User: Which surface does this 73-residue minibinder cover on its target, a DUF5666 domain-containing protein from Micromonospora?

Target: MAVQRGVVTAVDGGGGMTVKSADGFTLNWTFGDGLRVVERGRTIPSSDVEVGTELGVAGAKAGDSTTARLIVVPVRK

Starting binder: SKNEAKKEILAALKFLKSIYDILKASGGAASPSLQALLSAMGFKSAKDFVDFYEKIKDDIEELIKELEKELAQ

A model of the two together, with the target as the first chain:
């Protein structure tokens, strides 16, 4: 299981995203089958994830690839 | 498969919830190994984790309930 908190620095045509943590650590996440993206108590399309979004992402690591299964976007002030 | 994805999501949610419960019980104190785990996930501190989790706590709890119900069917 892989978990990362960070900011989205790139999106890949709806197939994935790059997330950068506060210390500079960066992972490329592929959007996996059955991915749930949750914001403010609602499931939203993964295409709504944009560069600049702060989020938490969790999923599976297989070799060099990291597959997202859950994205949670915290409420904004 | 859809059930496999649901099990993976549920495991992630319960993992995050367990960290939150530990930190609330300890008054925000994290062992060195827990501090290392939080840092590896991109959290600056136990406080940073608690602050982030509290913004999504209701979402986490609702998802756990929904997924447990879906997987029990």
């Amino acid at each position: 299981m892989a978990v990362q908190r960070g900011v989205v620095t790139a999106v890949d045509g709806g197939g994935g995203m790059t997330v950068k943590s506060a210390d500079g650590f960066t992972l490329n996440w592929t959007f996996g089958d059955g991915l749930r993206v949750v914001e403010r108590g609602r499931t939203i399309p993964s295409s709504d994830v944009e560069v600049g979004t702060e989020l938490g992402v969790a999923g599976a690591k297989a070799g060099d690839s990291t597959t997202a299964r859950l994205i949670v976007v915290p409420v904004r002030k | 498969s859809k059930n496999e994805a649901k099990k993976e999501i549920l495991a992630a949610l319960k993992f995050l919830k367990s960290i939150y419960d530990i930190l609330k019980a300890s008054g925000g104190a994290a062992s060195p190994s827990l501090q290392a785990l939080l840092s590896a996930m991109g959290f600056k501190s136990a406080k940073d984790f608690v602050d982030f989790y509290e913004k999504i706590k209701d979402d986490i709890e609702e998802l756990i309930k929904e997924l447990e119900k879906e997987l029990a069917q």

Model: It covers a face of strands and adjoining loops, where the target's nonpolar Val3, Val38, Leu70, Val72 and Pro74 lie alongside Arg5, Arg36 and Arg69. All structures and binding effects here are computed, with no measurements behind them.

User: Binder Ala12 grazes target Met1 and Ala58. Does A12S weaken binding?

Model: Yes, predicted binding falls sharply. The candidate has no reliable placement on the target, perhaps because a hydroxyl suits this nonpolar spot poorly.

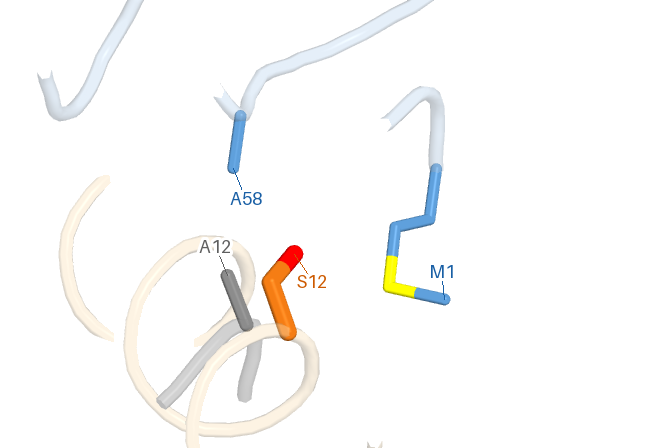
A12S near target Met1 and Ala58, with the old side chain gray, the new one orange and target residues blue. Dashes in these pictures mark polar contacts in a single prediction; a bond that most other predictions lack is treated as absent in the text.

User: Binder Phe43, in a loop, rests against target Arg5. Tell me whether F43M binds better or worse than the running best.

Model: Worse, by prediction, and its position on the target is uncertain. A flat ring may cover arginine better than flexible methionine does.

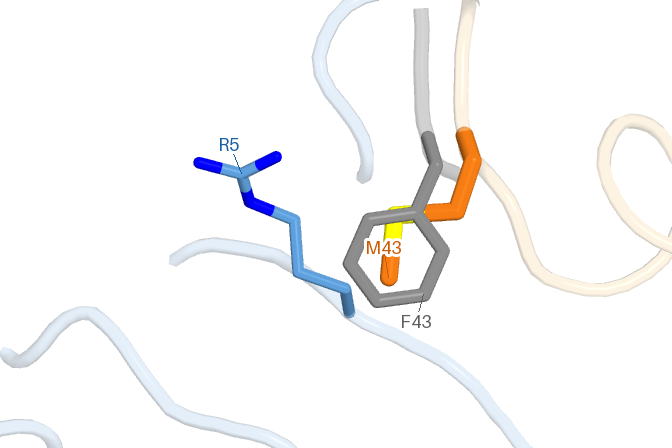
F43M beside target Arg5.

User: In binder helix 3, Leu63 meets target Val38 and Glu66 skims target Arg36. Does L63W+E66D strengthen or weaken the complex?

Model: It greatly weakens the modelled complex, leaving no dependable contacts. Tryptophan may be too bulky, but neither swap can be blamed alone.

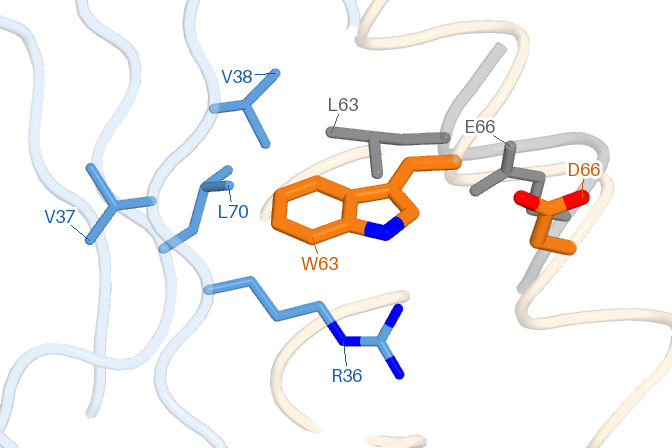
L63W+E66D among target Arg36, Val38 and Leu70.

User: Back at binder Phe43, against target Arg5, does F43E loosen or tighten the grip?

Model: It loosens the predicted grip severely, and no clear binding arrangement emerges. An opposite charge is apparently no substitute for the ring's broad surface.

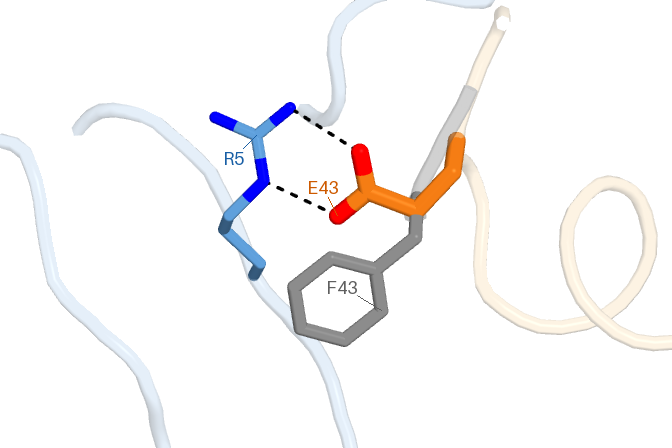
F43E beside target Arg5.

User: Binder Ala40, in helix 2, brushes target Val3, and binder Leu63 meets target Val38. Can I order A40V+L63Y without losing binding?

Model: No, expect a large drop. The binder cannot be placed with confidence. Both candidates with an aromatic at 63 fare badly, suggesting crowding, though each carries a second swap.

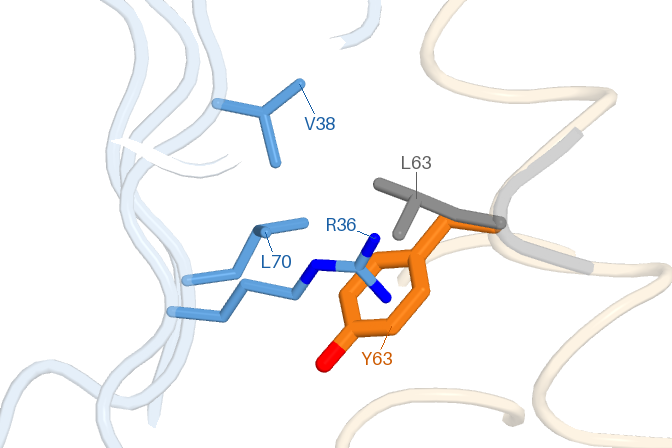
L63Y near target Arg36, Val38 and Leu70.

User: Binder Phe15, in helix 1, lies against target Met1 and Val3. Does F15I weaken binding?

Model: No, predicted binding looks unaffected. Ile15 keeps only Met1. Binder Ala12 and Leu63 gain contact with target Met1 and Leu70 respectively, while binder Ile9 leaves target Arg36. These shifts may cancel out, and Phe15 stays.

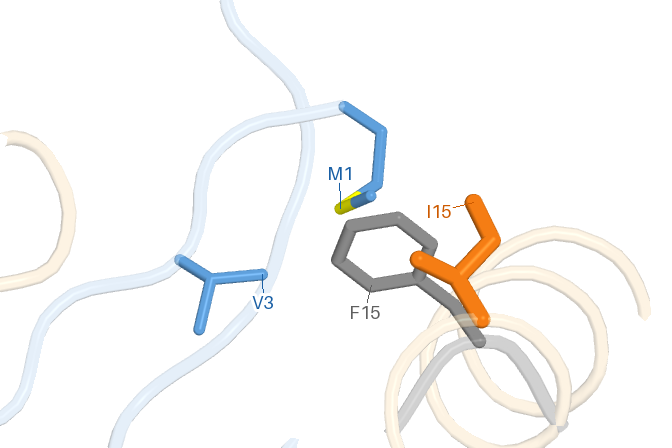
F15I beside target Met1 and Val3.

User: Binder Glu8 forms a salt bridge with target Arg69, and binder Phe43 covers target Arg5. Is E8R+F43M better or worse than the running best?

Model: Far worse in the prediction, with no trustworthy placement. F43M alone costs less, so E8R probably adds harm by turning attraction to Arg69 into repulsion.

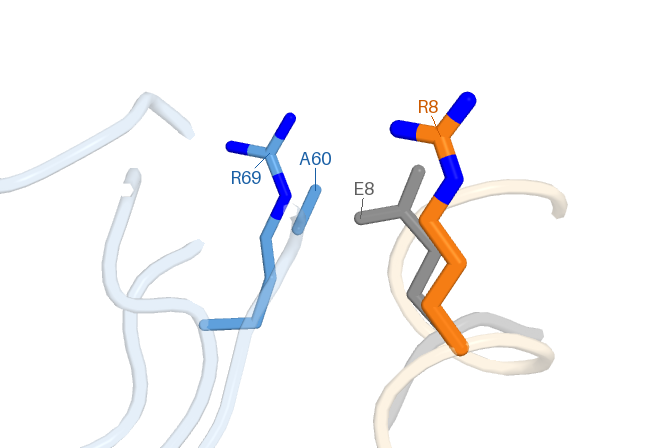
E8R near target Ala60 and Arg69.

User: Binder Ala5 just reaches target Asp33 and Gly34, and binder Glu70 pairs with target Arg36. Does A5L+E70R strengthen or weaken the complex?

Model: It weakens the computed complex, whose geometry is now uncertain. Arg70 may repel the target's Arg36, or leucine may crowd the target loop.

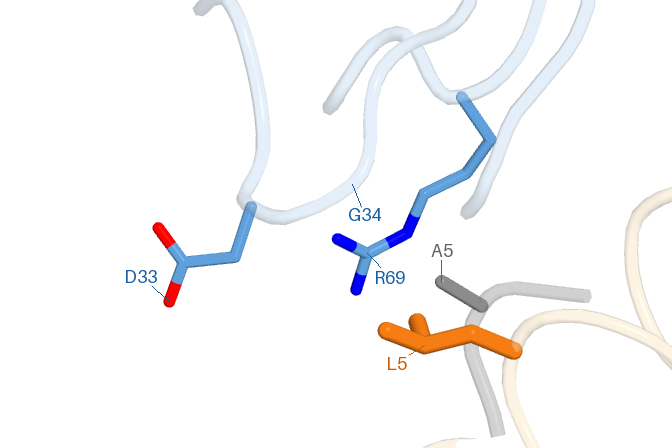
A5L near target Asp33, Gly34 and Arg69.

User: Binder Ile60, in helix 3, lightly touches target Val72. Could you advise whether I60Y weakens or strengthens the grip?

Model: It is predicted to weaken it. Tyr60 settles against Val72, but binder Lys6 and Ile9 lose touch with target Arg36. The larger ring may shift the binder, though these contacts don't clearly explain the loss.

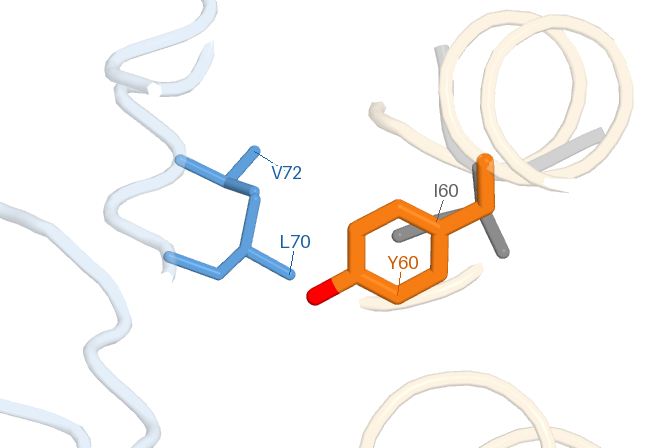
I60Y beside target Leu70 and Val72.

User: F43G removes the binder's ring next to target Arg5. Can I order it and keep binding?

Model: No, binding is expected to drop steeply, and no convincing complex forms. Glycine leaves no side chain to cover Arg5 and may loosen the loop. All three replacements point to a need for the ring.

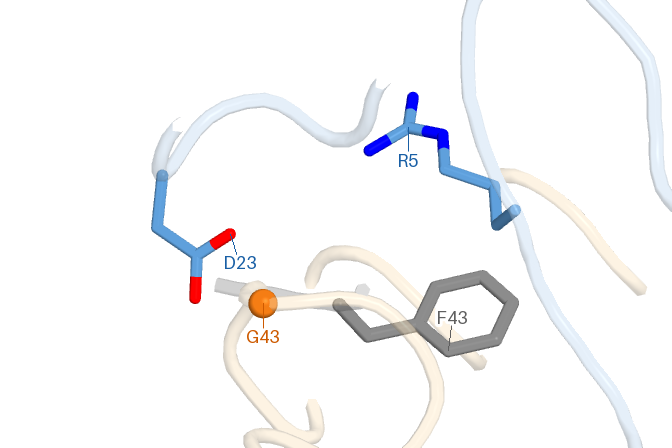
F43G laid onto the earlier design's pose, near target Arg5 and Asp23.

User: Binder Lys55, in helix 3, leans on target Pro74. Does K55R weaken binding?

Model: No, it greatly strengthens predicted binding. Arg55 keeps Pro74 and adds a salt bridge to target Glu54. Arginine's reach and broad charged tip probably allow that pairing, outweighing its closeness to target Arg5. This candidate replaces the start as the running best.

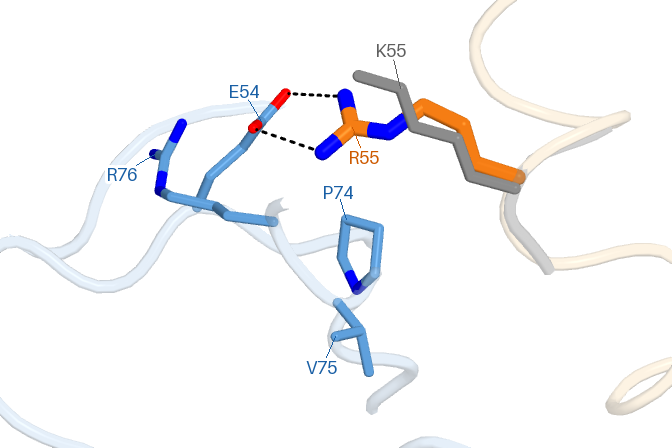
K55R among target Glu54, Pro74 and Val75.

User: Binder Lys6 sits near the like-charged target Arg36, while binder Glu62 has no lasting target contact. Tell me whether adding K6E+E62P makes binding better or worse.

Model: Better, as modelled, so both swaps carry forward. Glu6 bridges to Arg36, which binder Ile9 and Glu70 release. Binder Arg55 gains a backbone hydrogen bond with target Val75, and binder Ile60 closes on target Val72. Reversing the charge is a plausible cause, but the proline's share is unknown.

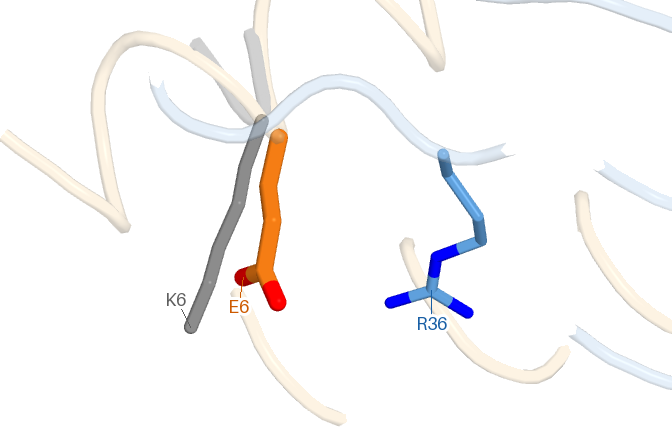
K6E beside target Arg36.

User: Binder Glu66 now also forms a salt bridge with target Arg36. Does E66Q strengthen or weaken the complex?

Model: Neither, according to the prediction, so Glu66 stays. Gln66 only brushes Arg36; binder Glu6 may supply enough negative charge there.

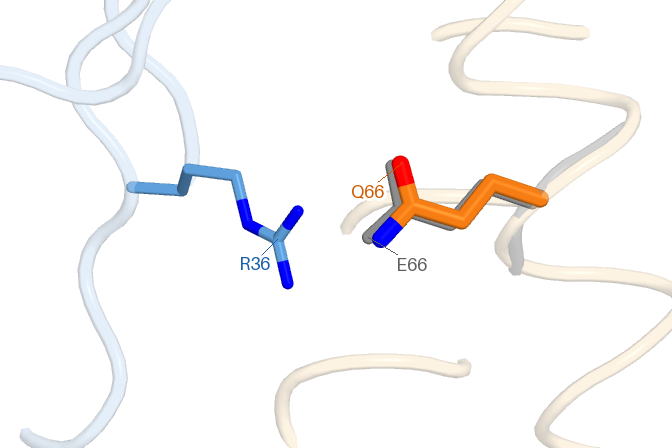
E66Q beside target Arg36.

User: Binder Ala5 now rests on target Gly34. Does A5V loosen or tighten the grip?

Model: The predicted grip is essentially unchanged. Val5 keeps Gly34 and reaches target Arg69, but binder Glu6 loses its bridge to target Arg36, possibly an even trade. Ala5 stays.

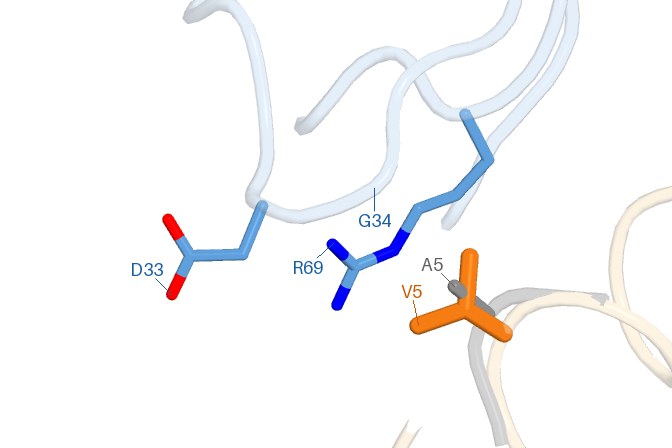
A5V near target Asp33, Gly34 and Arg69.

User: Binder Ile56, in helix 3, nestles against target Val72 and Pro74. Can I order I56W without worrying about binding?

Model: No, a large loss is predicted, with no well-defined fit. Tryptophan is probably too big for the space isoleucine fills.

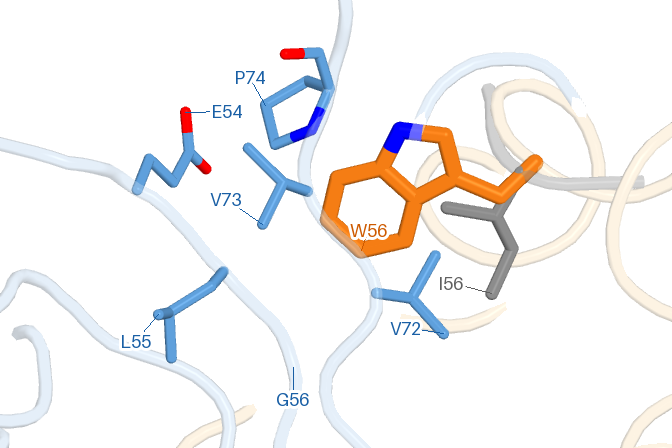
I56W among target Leu55, Gly56, Val72 and Pro74.

User: Binder Ile9 contacts target Arg69 and Leu70. Binder Met41 touches target Val3 and shares a backbone hydrogen bond with target Arg5. Does I9E+M41D weaken binding?

Model: Yes, heavily in the prediction. Asp41 keeps both contacts, while Glu9 turns to bridge with target Arg36. Binder Glu6 and Glu66 lose their bridges there, and binder Ala5 leaves target Gly34. Putting charges against nonpolar surface is likely costly, though either swap could be responsible.

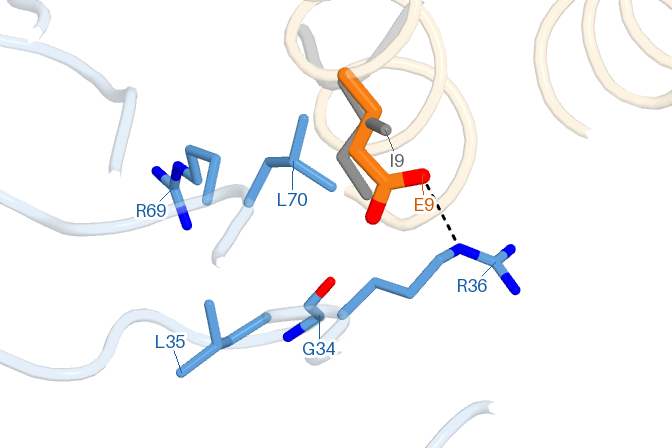
I9E among target Arg36, Arg69 and Leu70.

User: Which design comes out best, and what does this target want from a binder?

Model: The best carries K6E+K55R+E62P. It is predicted to bind far better than the start, with a confidently modelled interface.

Final binder: SKNEAEKEILAALKFLKSIYDILKASGGAASPSLQALLSAMGFKSAKDFVDFYERIKDDIEPLIKELEKELAQ

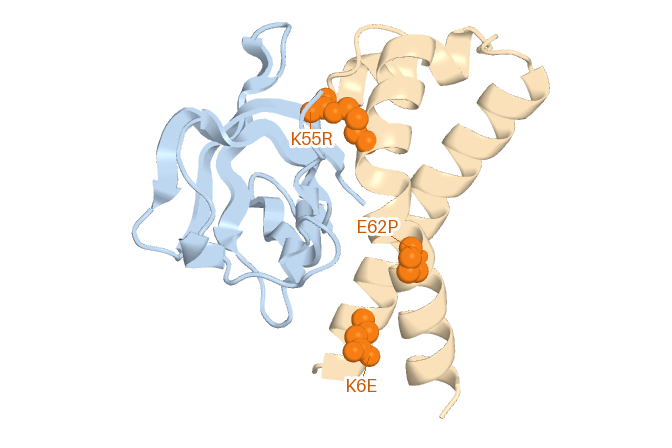
The final complex, with the target pale blue, the binder pale orange and side chains that differ from the start as orange spheres.

The predictions favor a closely fitting nonpolar centre: binder Ile9 and Leu13 against target Leu70, and binder Phe52, Ile56 and Ile60 over the patch holding target Val72 and Pro74. Binder Met41 lies on target Val3, and binder Phe43 offers target Arg5 a ring that no tested replacement matches.

Around that centre, they favor complementary charge. The clearest gain is binder Arg55 reaching target Glu54. The binder's Glu8 pairs with target Arg69, its Asp48 with target Arg5, and its Glu6 and Glu66 with target Arg36, where either bridge alone seems dispensable. The binder also tolerates valine at 5 and isoleucine at 15.

They disfavor serine at binder position 12 and large aromatics at 56 and 60. Aromatics at 63, arginine at 8 or 70, and acids at 9 or 41 also look risky, although that evidence comes only from paired swaps.